The site to be bound on this RelE/ParE family toxin, from a type II toxin-antitoxin system of Chloroflexota, poses a mixed chemical problem. Its helices present hydrophobic side chains flanked by acidic ones, and beside them runs a strand with exposed backbone groups. A binder has to cover the greasy surface without burying polar groups that have no partner.

The target sequence is MDDWEIESSPEVDAFIVDNAGLSDELIDAIETLKLTEGLPDIGAMEVEPNLFYWLTAGHIVIYRRVAEKKRVRLISIKPDD

The starting binder is a nanobody with the sequence EVQLVESGGGLVQAGGFLRLSCELRGSTFIYYTVAWFRQAPGKEREFVAGMNWRGNTEEFVKGRFTISRDNAKSTVYLQMSSLKPEDTAIYFCARGGPGGRMPDEGEYDYWGRGTQVTVSS

The two are predicted to dock like this:
């Protein structure tokens, strides 16, 4: 049985590396998407089919949910200023 | 479909060198630890070296084995030098974390199939 997993992108990878001192709570939050199947209880808005803006850990996490592959594809992460 | 794919093993004479590669496929790489373990016949599997996502390393075979990573290739390398017959084992890579601290062995959730390293005297 395949498990849900997170896929990243070059933009997201760069954000994480550039912000390593700020990222532990954010990474923990992102990992919960494996448990919620990309459908967190609070803070997410589906702005187009399978495209979500998620407010979590002081950030806006933009991702696509690819249910047929059990993947959450991270598109962008921005601070929620 | 998360896979860890080891390569670079083989037969080498004592004093020689090898570079092992471990590519993580099917998931993000950037915030996980990838580590190397080894197991000789009849022995318990033991930690060899690991590198967490912040660049912190632990190396059990100091001075002879060096770990590095290439984030663009989702790959971790183990450079092995001054090899000895006692280094003969199957070498496995594994994904662990996420976290700032090097994971304990029970905290690795995916394991490669292993690559044989044989060091002849």
């Amino acid at each position: 049985m395949d498990d849900w997993e997170i896929e990243s992108s070059p933009e997201v990878d760069a954000f994480i590396v550039d912000n390593a001192g700020l990222s532990d709570e954010l990474i923990d939050a992102i990992e919960t998407l494996k448990l919620t199947e990309g459908l967190p209880d609070i803070g997410a808005m589906e702005v187009e089919p399978n495209l979500f803006y998620w407010l979590t850990a002081g950030h806006i996490v933009i991702y696509r949910r690819v249910a047929e592959k059990k993947r959450v594809r991270l598109i962008s992460i921005k601070p929620d200023d | 479909e998360v896979q860890l794919v080891e390569s670079g093993g083989g037969l080498v004479q004592a004093g020689g060198f090898l570079r092992l590669s471990c590519e993580l496929r099917g998931s993000t790489f950037i915030y996980y630890t990838v580590a190397w373990f080894r197991q000789a016949p009849g022995k318990e599997r033991e930690f060899v070296a690991g590198m967490n996502w912040r660049g912190n390393t632990e190396e059990f075979v100091k001075g002879r084995f060096t770990i590095s990573r290439d984030n663009a290739k989702s790959t971790v390398y183990l450079q092995m030098s001054s090899l000895k017959p006692e280094d003969t084992a199957i070498y496995f890579c594994a994904r662990g974390g996420p976290g700032g601290r090097m994971p304990d062995e029970g905290e690795y959730d995916y394991w490669g199939r292993g690559t044989q390293v044989t060091v002849s005297s």

Residues are numbered sequentially along each chain, not by an antibody scheme. All structures and binding effects here are computed estimates that only experiments could confirm.

At the outset, the binder's CDR1 runs from the target's strand at Ile6 across to the helices, CDR2 sits near the target's Ala20 and Asp24, and CDR3 reaches its Glu5 and Ile27. Each variant is made from, and compared with, the working design, meaning the best so far.

Mutating threonine 28 to isoleucine in CDR1, with glutamate 107 to glycine in CDR3, leaves the predicted hold on the target far looser. Thr28 pairs backbone to backbone with the target's Ile6, packs against it, and hydrogen bonds to the target's Ser8, whereas Glu107 has no steady contact. The variant cannot be docked with confidence. Losing the hydroxyl is a plausible cause, but the two mutations are not separated.

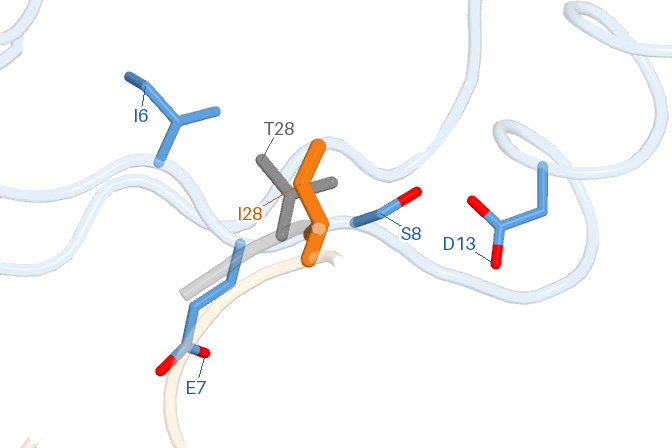
Threonine 28 to isoleucine near the target's Ile6, Glu7, Ser8 and Asp13, with the old side chain gray, the new one orange and target residues blue. Each close-up shows one of several predicted models, with close polar atoms joined by dashes; the text follows the consensus of the predictions, so the two can differ.

In this binder, threonine 28 to serine together with tryptophan 53 to leucine in CDR2 boosts predicted binding. Ser28 gives up the pairing with the target's Ile6 and hydrogen bonds to the backbone of Ser8. Leu53 keeps tryptophan's contacts with the target's Ile16 and Ile27 and trades Ala20 for Leu22. The binder's Tyr31 and Tyr32 now reach Ile6 and its Arg54 packs on Ala20, while its Val2, Gly26 and Ser27 lose their contacts. The smaller side chains seem to let the loops reseat, though neither can be credited alone. Both enter the working design.

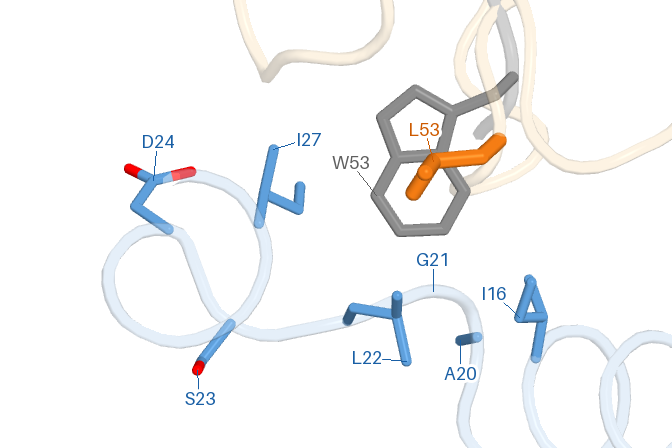
Tryptophan 53 to leucine among the target's Ile16, Ala20, Leu22 and Ile27.

The modeled complex suggests that glycine 99 to tyrosine, in CDR3, loosens binding. Glycine only grazes the target's Ile27, and the much larger tyrosine does no more. The contacts do not explain the loss, although the loop may pay for giving up glycine's flexibility.

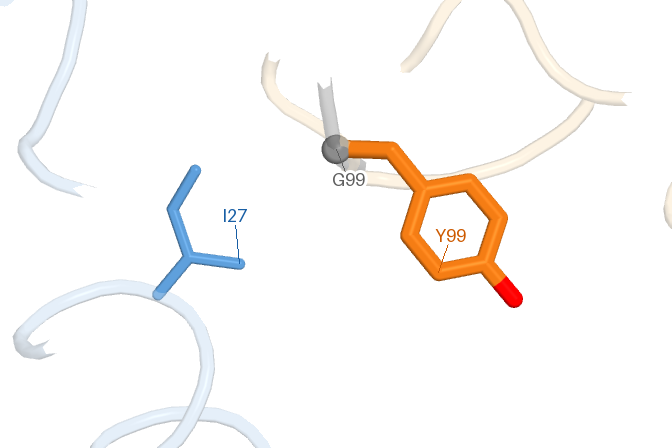
Glycine 99 to tyrosine beside the target's Ile27.

If you mutate serine 28 to leucine, predicted binding goes down sharply. Serine hydrogen bonds to the backbone of the target's Ser8, and with leucine no reliable complex emerges. This single mutation suggests that a bulky, nonpolar side chain is poorly suited to the polar edge of the strand.

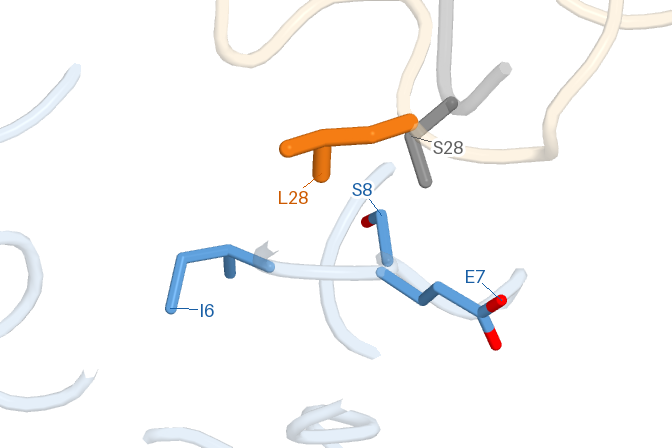
Serine 28 to leucine next to the target's Ile6, Glu7 and Ser8.

For serine 28 to asparagine with isoleucine 30 to phenylalanine, both in CDR1, the computed call is that binding is far down. The serine's bond to the target's Ser8 and the isoleucine's packing on its Asp13, Ile16 and Val17 give way to an uncertain pose. Both replacements are larger, so crowding at either position could be responsible.

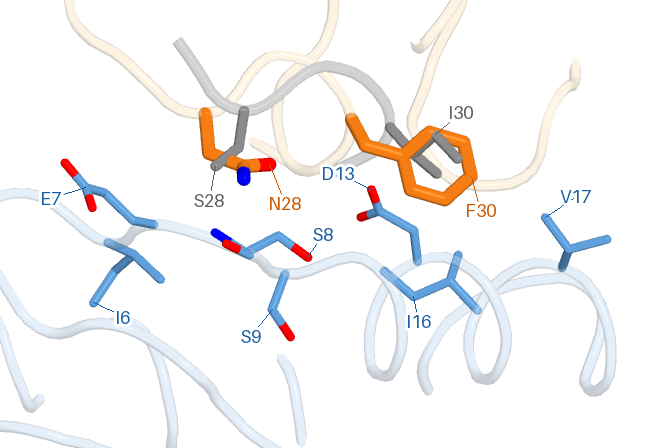
Serine 28 to asparagine and isoleucine 30 to phenylalanine, with the target's Ser8, Asp13, Ile16 and Val17.

For methionine 102 to phenylalanine, in CDR3, the model expects binding to rise. Neither side chain makes steady contact with the target, and the one gain is elsewhere, in the binder's Tyr31 packing on the target's Ile16. The effect is presumably indirect, perhaps through the ring steadying CDR3. Phe102 joins Ser28 and Leu53 in the working design.

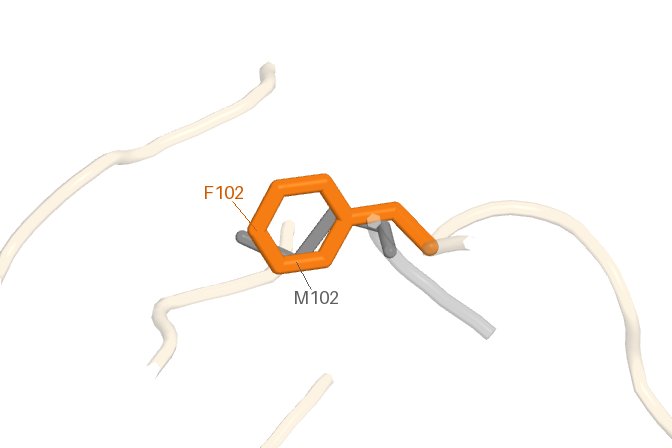
Methionine 102 to phenylalanine, with no target residue close enough to be drawn.

Tyrosine 32 to leucine in CDR1, combined with leucine 53 to proline, leaves the modeled grip much weaker. Tyr32 hydrogen bonds to the target's Glu5 and the backbone of Ile6, while Leu53 lies on its Ile16, Leu22 and Ile27. The variant has no dependable pose. Leucine's side chain cannot make those bonds, and proline has less reach and constrains the backbone, so either could contribute.

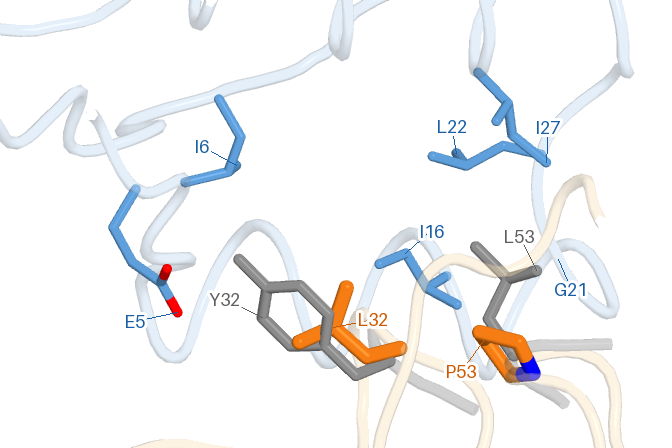
Tyrosine 32 to leucine and leucine 53 to proline, laid onto the earlier design's pose, with the target's Glu5, Ile6, Ile16, Leu22 and Ile27.

In this binder, tyrosine 31 to phenylalanine in CDR1 greatly reduces predicted binding. Tyrosine packs on the target's Ile6, Ile16, Leu22, Ile30 and Glu31, and hydrogen bonds to Glu31. Phenylalanine loses that bond and shifts off Ile6 and Leu22 toward Ile27. The binder's Ser28 and Tyr32 also lose their bonds to the strand backbone, and its Arg95 comes close to the target's like-charged Lys34. Since only a hydroxyl is removed, that group probably positions the ring and the loop around it.

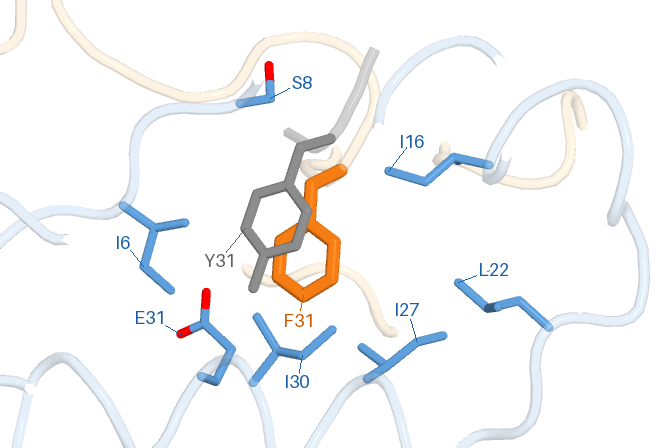
Tyrosine 31 to phenylalanine amid the target's Ile6, Ile16, Leu22, Ile27, Ile30 and Glu31.

The modeled complex suggests that serine 28 to threonine with leucine 53 to tryptophan loosens binding considerably. Serine's bonds to the target's Ser8 and leucine's hydrophobic packing are replaced by no trustworthy arrangement at all. These are the starting residues, now alongside Phe102, so the result supports the smaller pair. The contacts do not explain why residues that docked at the start fail to do so here.

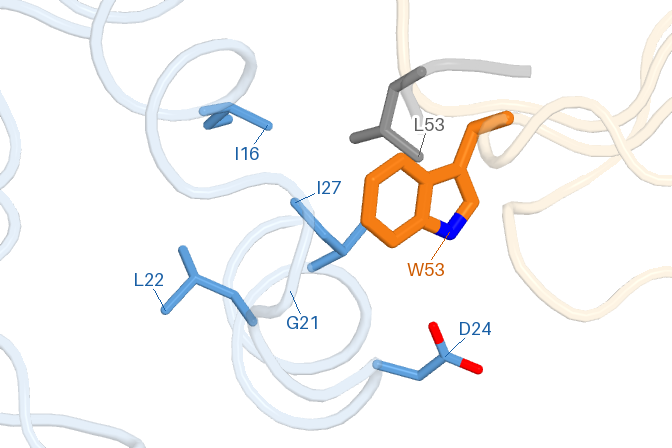
Leucine 53 to tryptophan near the target's Ile16, Leu22, Asp24 and Ile27.

If you mutate tyrosine 32 to leucine alone, expected binding goes down steeply. The model cannot place the binder confidently once the tyrosine that bonds to the target's Glu5 and Ile6 backbone is gone. This mutation is therefore damaging without any proline at 53, probably because leucine has neither the reach nor the hydroxyl to engage the strand.

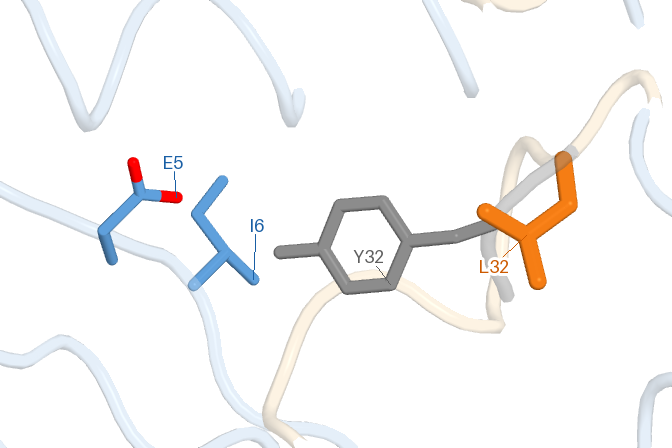
Tyrosine 32 to leucine beside the target's Glu5 and Ile6.

For glycine 100 to alanine, in CDR3, the call is that predicted binding is about flat. Neither residue touches the target steadily. The loop seems to have room for a methyl group but no use for it, and the working design keeps glycine.

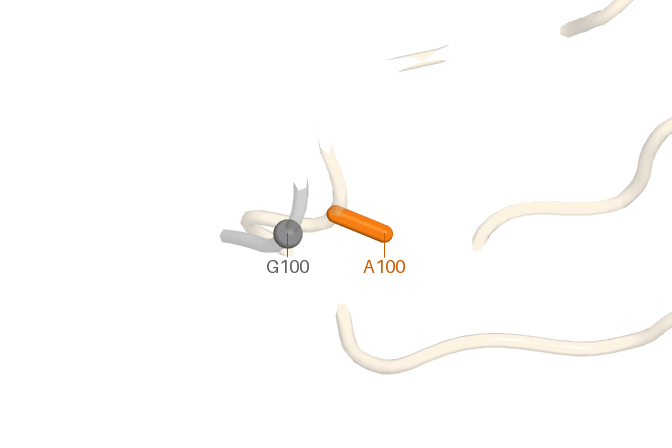
Glycine 100 to alanine, with no target residue near enough to be drawn.

For tyrosine 31 to leucine with asparagine 56 to aspartate in CDR2, the model expects binding to fall a long way. Leu31 retains only the target's Ile6 from tyrosine's broad set of partners, and position 56 has no steady contact either way. The binder's Ser28 and Tyr32 lose their bonds to the strand, while the starting design's contacts through Val2, Gly26 and the backbone of residue 28 return. CDR1 appears to slip back, although an effect of the added charge cannot be excluded.

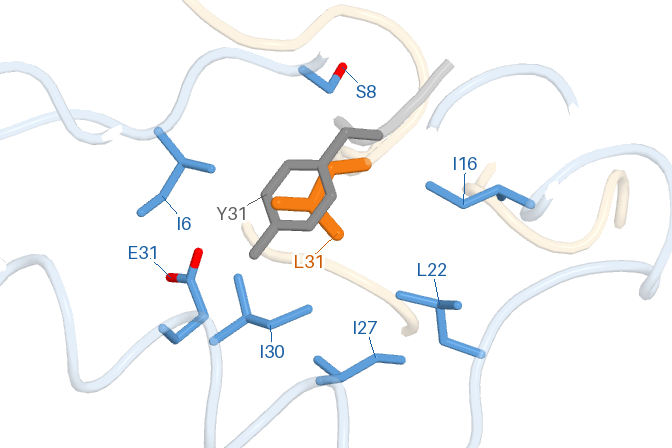
Tyrosine 31 to leucine with the target's Ile6, Ile16, Leu22, Ile30 and Glu31.

Arginine 95 to asparagine, in CDR3, leaves the computed hold on the target far looser. Arginine forms a salt bridge with the target's Glu5, and the variant yields no convincing complex. Asparagine is short and neutral, so it likely leaves that carboxylate without a countercharge.

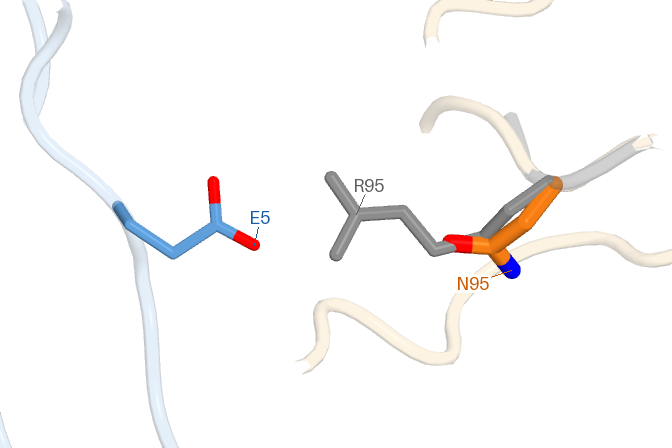
Arginine 95 to asparagine, laid onto the earlier design's pose, with the target's Glu5.

In this binder, tyrosine 110 to aspartate in CDR3 strongly reduces modeled binding. Tyrosine merely brushes the target's Glu5, and aspartate makes no steady contact. Yet the binder's Tyr32 loses its bond to Glu5, its Ser28 switches from the target's Ser8 backbone to Asp13, and its Arg54 leaves Ala20. With the binder's Asp109 already near Glu5, another negative charge may be repelled, or the ring may be needed to support the loop.

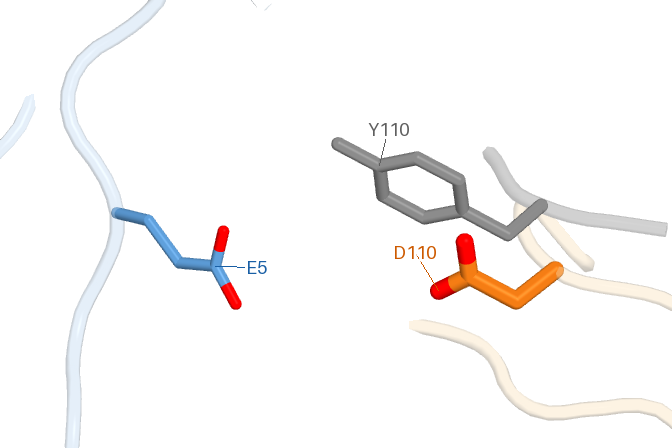
Tyrosine 110 to aspartate near the target's Glu5.

The modeled complex suggests that tyrosine 31 to leucine with glycine 99 to tyrosine loosens binding substantially. Tyr99 now packs on the target's Asp24 and hydrogen bonds to Asp28, but Leu31 keeps only Ile6 and Ile16. The binder's Ser28 and Tyr32 again lose their bonds to the strand. New contacts at the rim apparently cannot make up for a disrupted center.

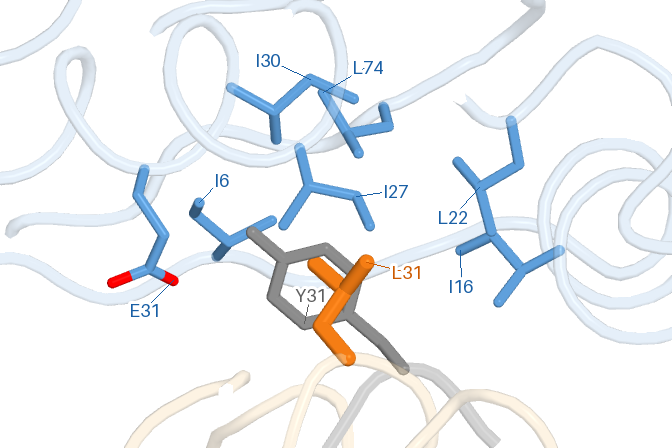
Tyrosine 31 to leucine among the target's Ile6, Ile16, Leu22, Ile30 and Glu31.

If you combine glycine 99 to tyrosine with glycine 100 to alanine, predicted binding more or less stays put. Tyr99 packs on the target's Asp24, Ile27 and Asp28, and bonds to Asp28 and the Asp24 backbone, while Ala100 has no steady partner. The binder's Leu53 loses the target's Ile16 and its Arg54 loses Ala20, so gains and losses may cancel. Tyr99 fares better than before, but both Ala100 and Phe102 are new to its surroundings. The working design is unchanged.

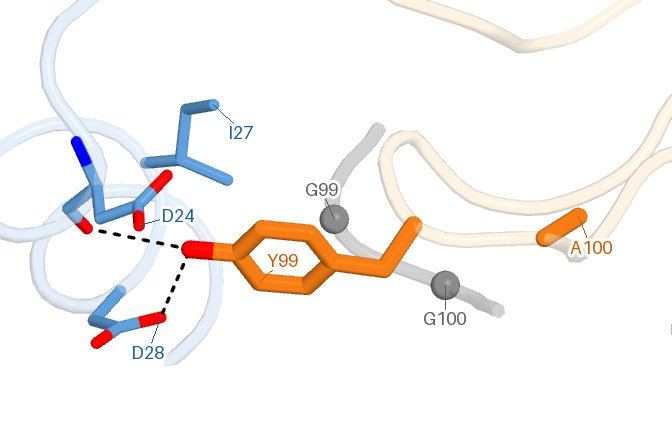
Glycine 99 to tyrosine and glycine 100 to alanine, with the target's Asp24, Ile27 and Asp28.

For tyrosine 31 to leucine with glycine 100 to alanine, the modeled verdict is that binding is far down. Leu31 again reaches only the target's Ile6 and Ile16, the bond to Glu31 disappears, and the binder's Ser28 and Tyr32 lose their strand bonds. Ala100 makes no steady contact and is neutral alone, which points to the leucine as the cause.

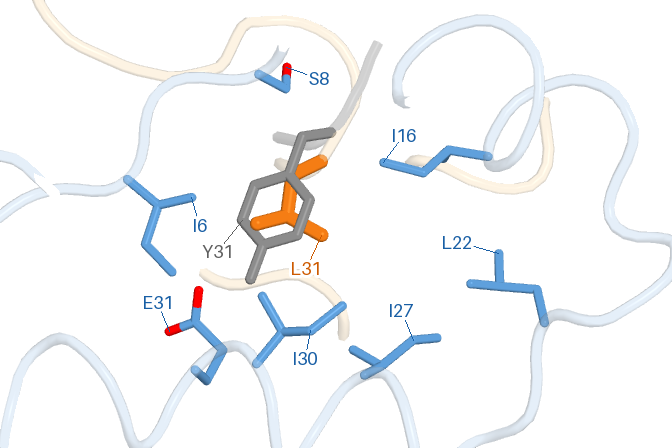
Tyrosine 31 to leucine facing the target's Ile6, Ile16, Leu22, Ile27 and Glu31.

For leucine 53 to phenylalanine with tyrosine 110 to valine, the model expects binding to fall sharply. Leucine fits against the target's Ile16, Leu22 and Ile27, and tyrosine lightly touches Glu5, but the variant settles into no clear pose. A ring at 53 may be too bulky, or the ring at 110 may be missed, and this pair cannot tell us which.

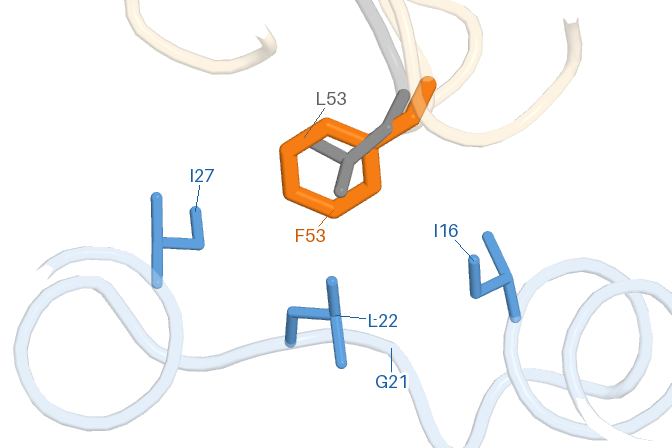
Leucine 53 to phenylalanine against the target's Ile16, Gly21, Leu22 and Ile27.

The best design overall carries threonine 28 to serine, tryptophan 53 to leucine and methionine 102 to phenylalanine. It is predicted to bind far better than the start, with moderate confidence in the interface.

Its sequence is EVQLVESGGGLVQAGGFLRLSCELRGSSFIYYTVAWFRQAPGKEREFVAGMNLRGNTEEFVKGRFTISRDNAKSTVYLQMSSLKPEDTAIYFCARGGPGGRFPDEGEYDYWGRGTQVTVSS

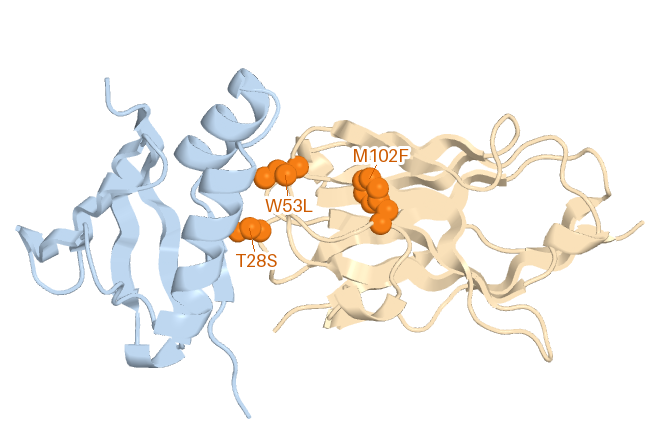
The final complex, with the target pale blue, the binder pale orange and the side chains that differ from the start as orange spheres.

The predictions favor a binder that covers this target's hydrophobic patch while satisfying the polar groups around it. Tyrosine at binder position 31 does both, with its ring among the target's aliphatic side chains and its hydroxyl on Glu31. Along the strand, they favor a small hydroxyl side chain at 28 for the target's Ser8, tyrosine at 32 for Glu5 and the Ile6 backbone, and arginine at 95 to pair with Glu5.

On the helical side, the favored design has aliphatic residues at 30 and 53, Pro98 against the target's Ile27 and Glu31, and Arg54 in a salt bridge with its Asp24, though none of these is tested alone. Phenylalanine at 102 appears to help indirectly. The predictions argue against bulk at 28, removing either CDR1 tyrosine, neutralizing 95 and placing an acid at 110, and they show no net reward for enlarging the glycines at 99 and 100.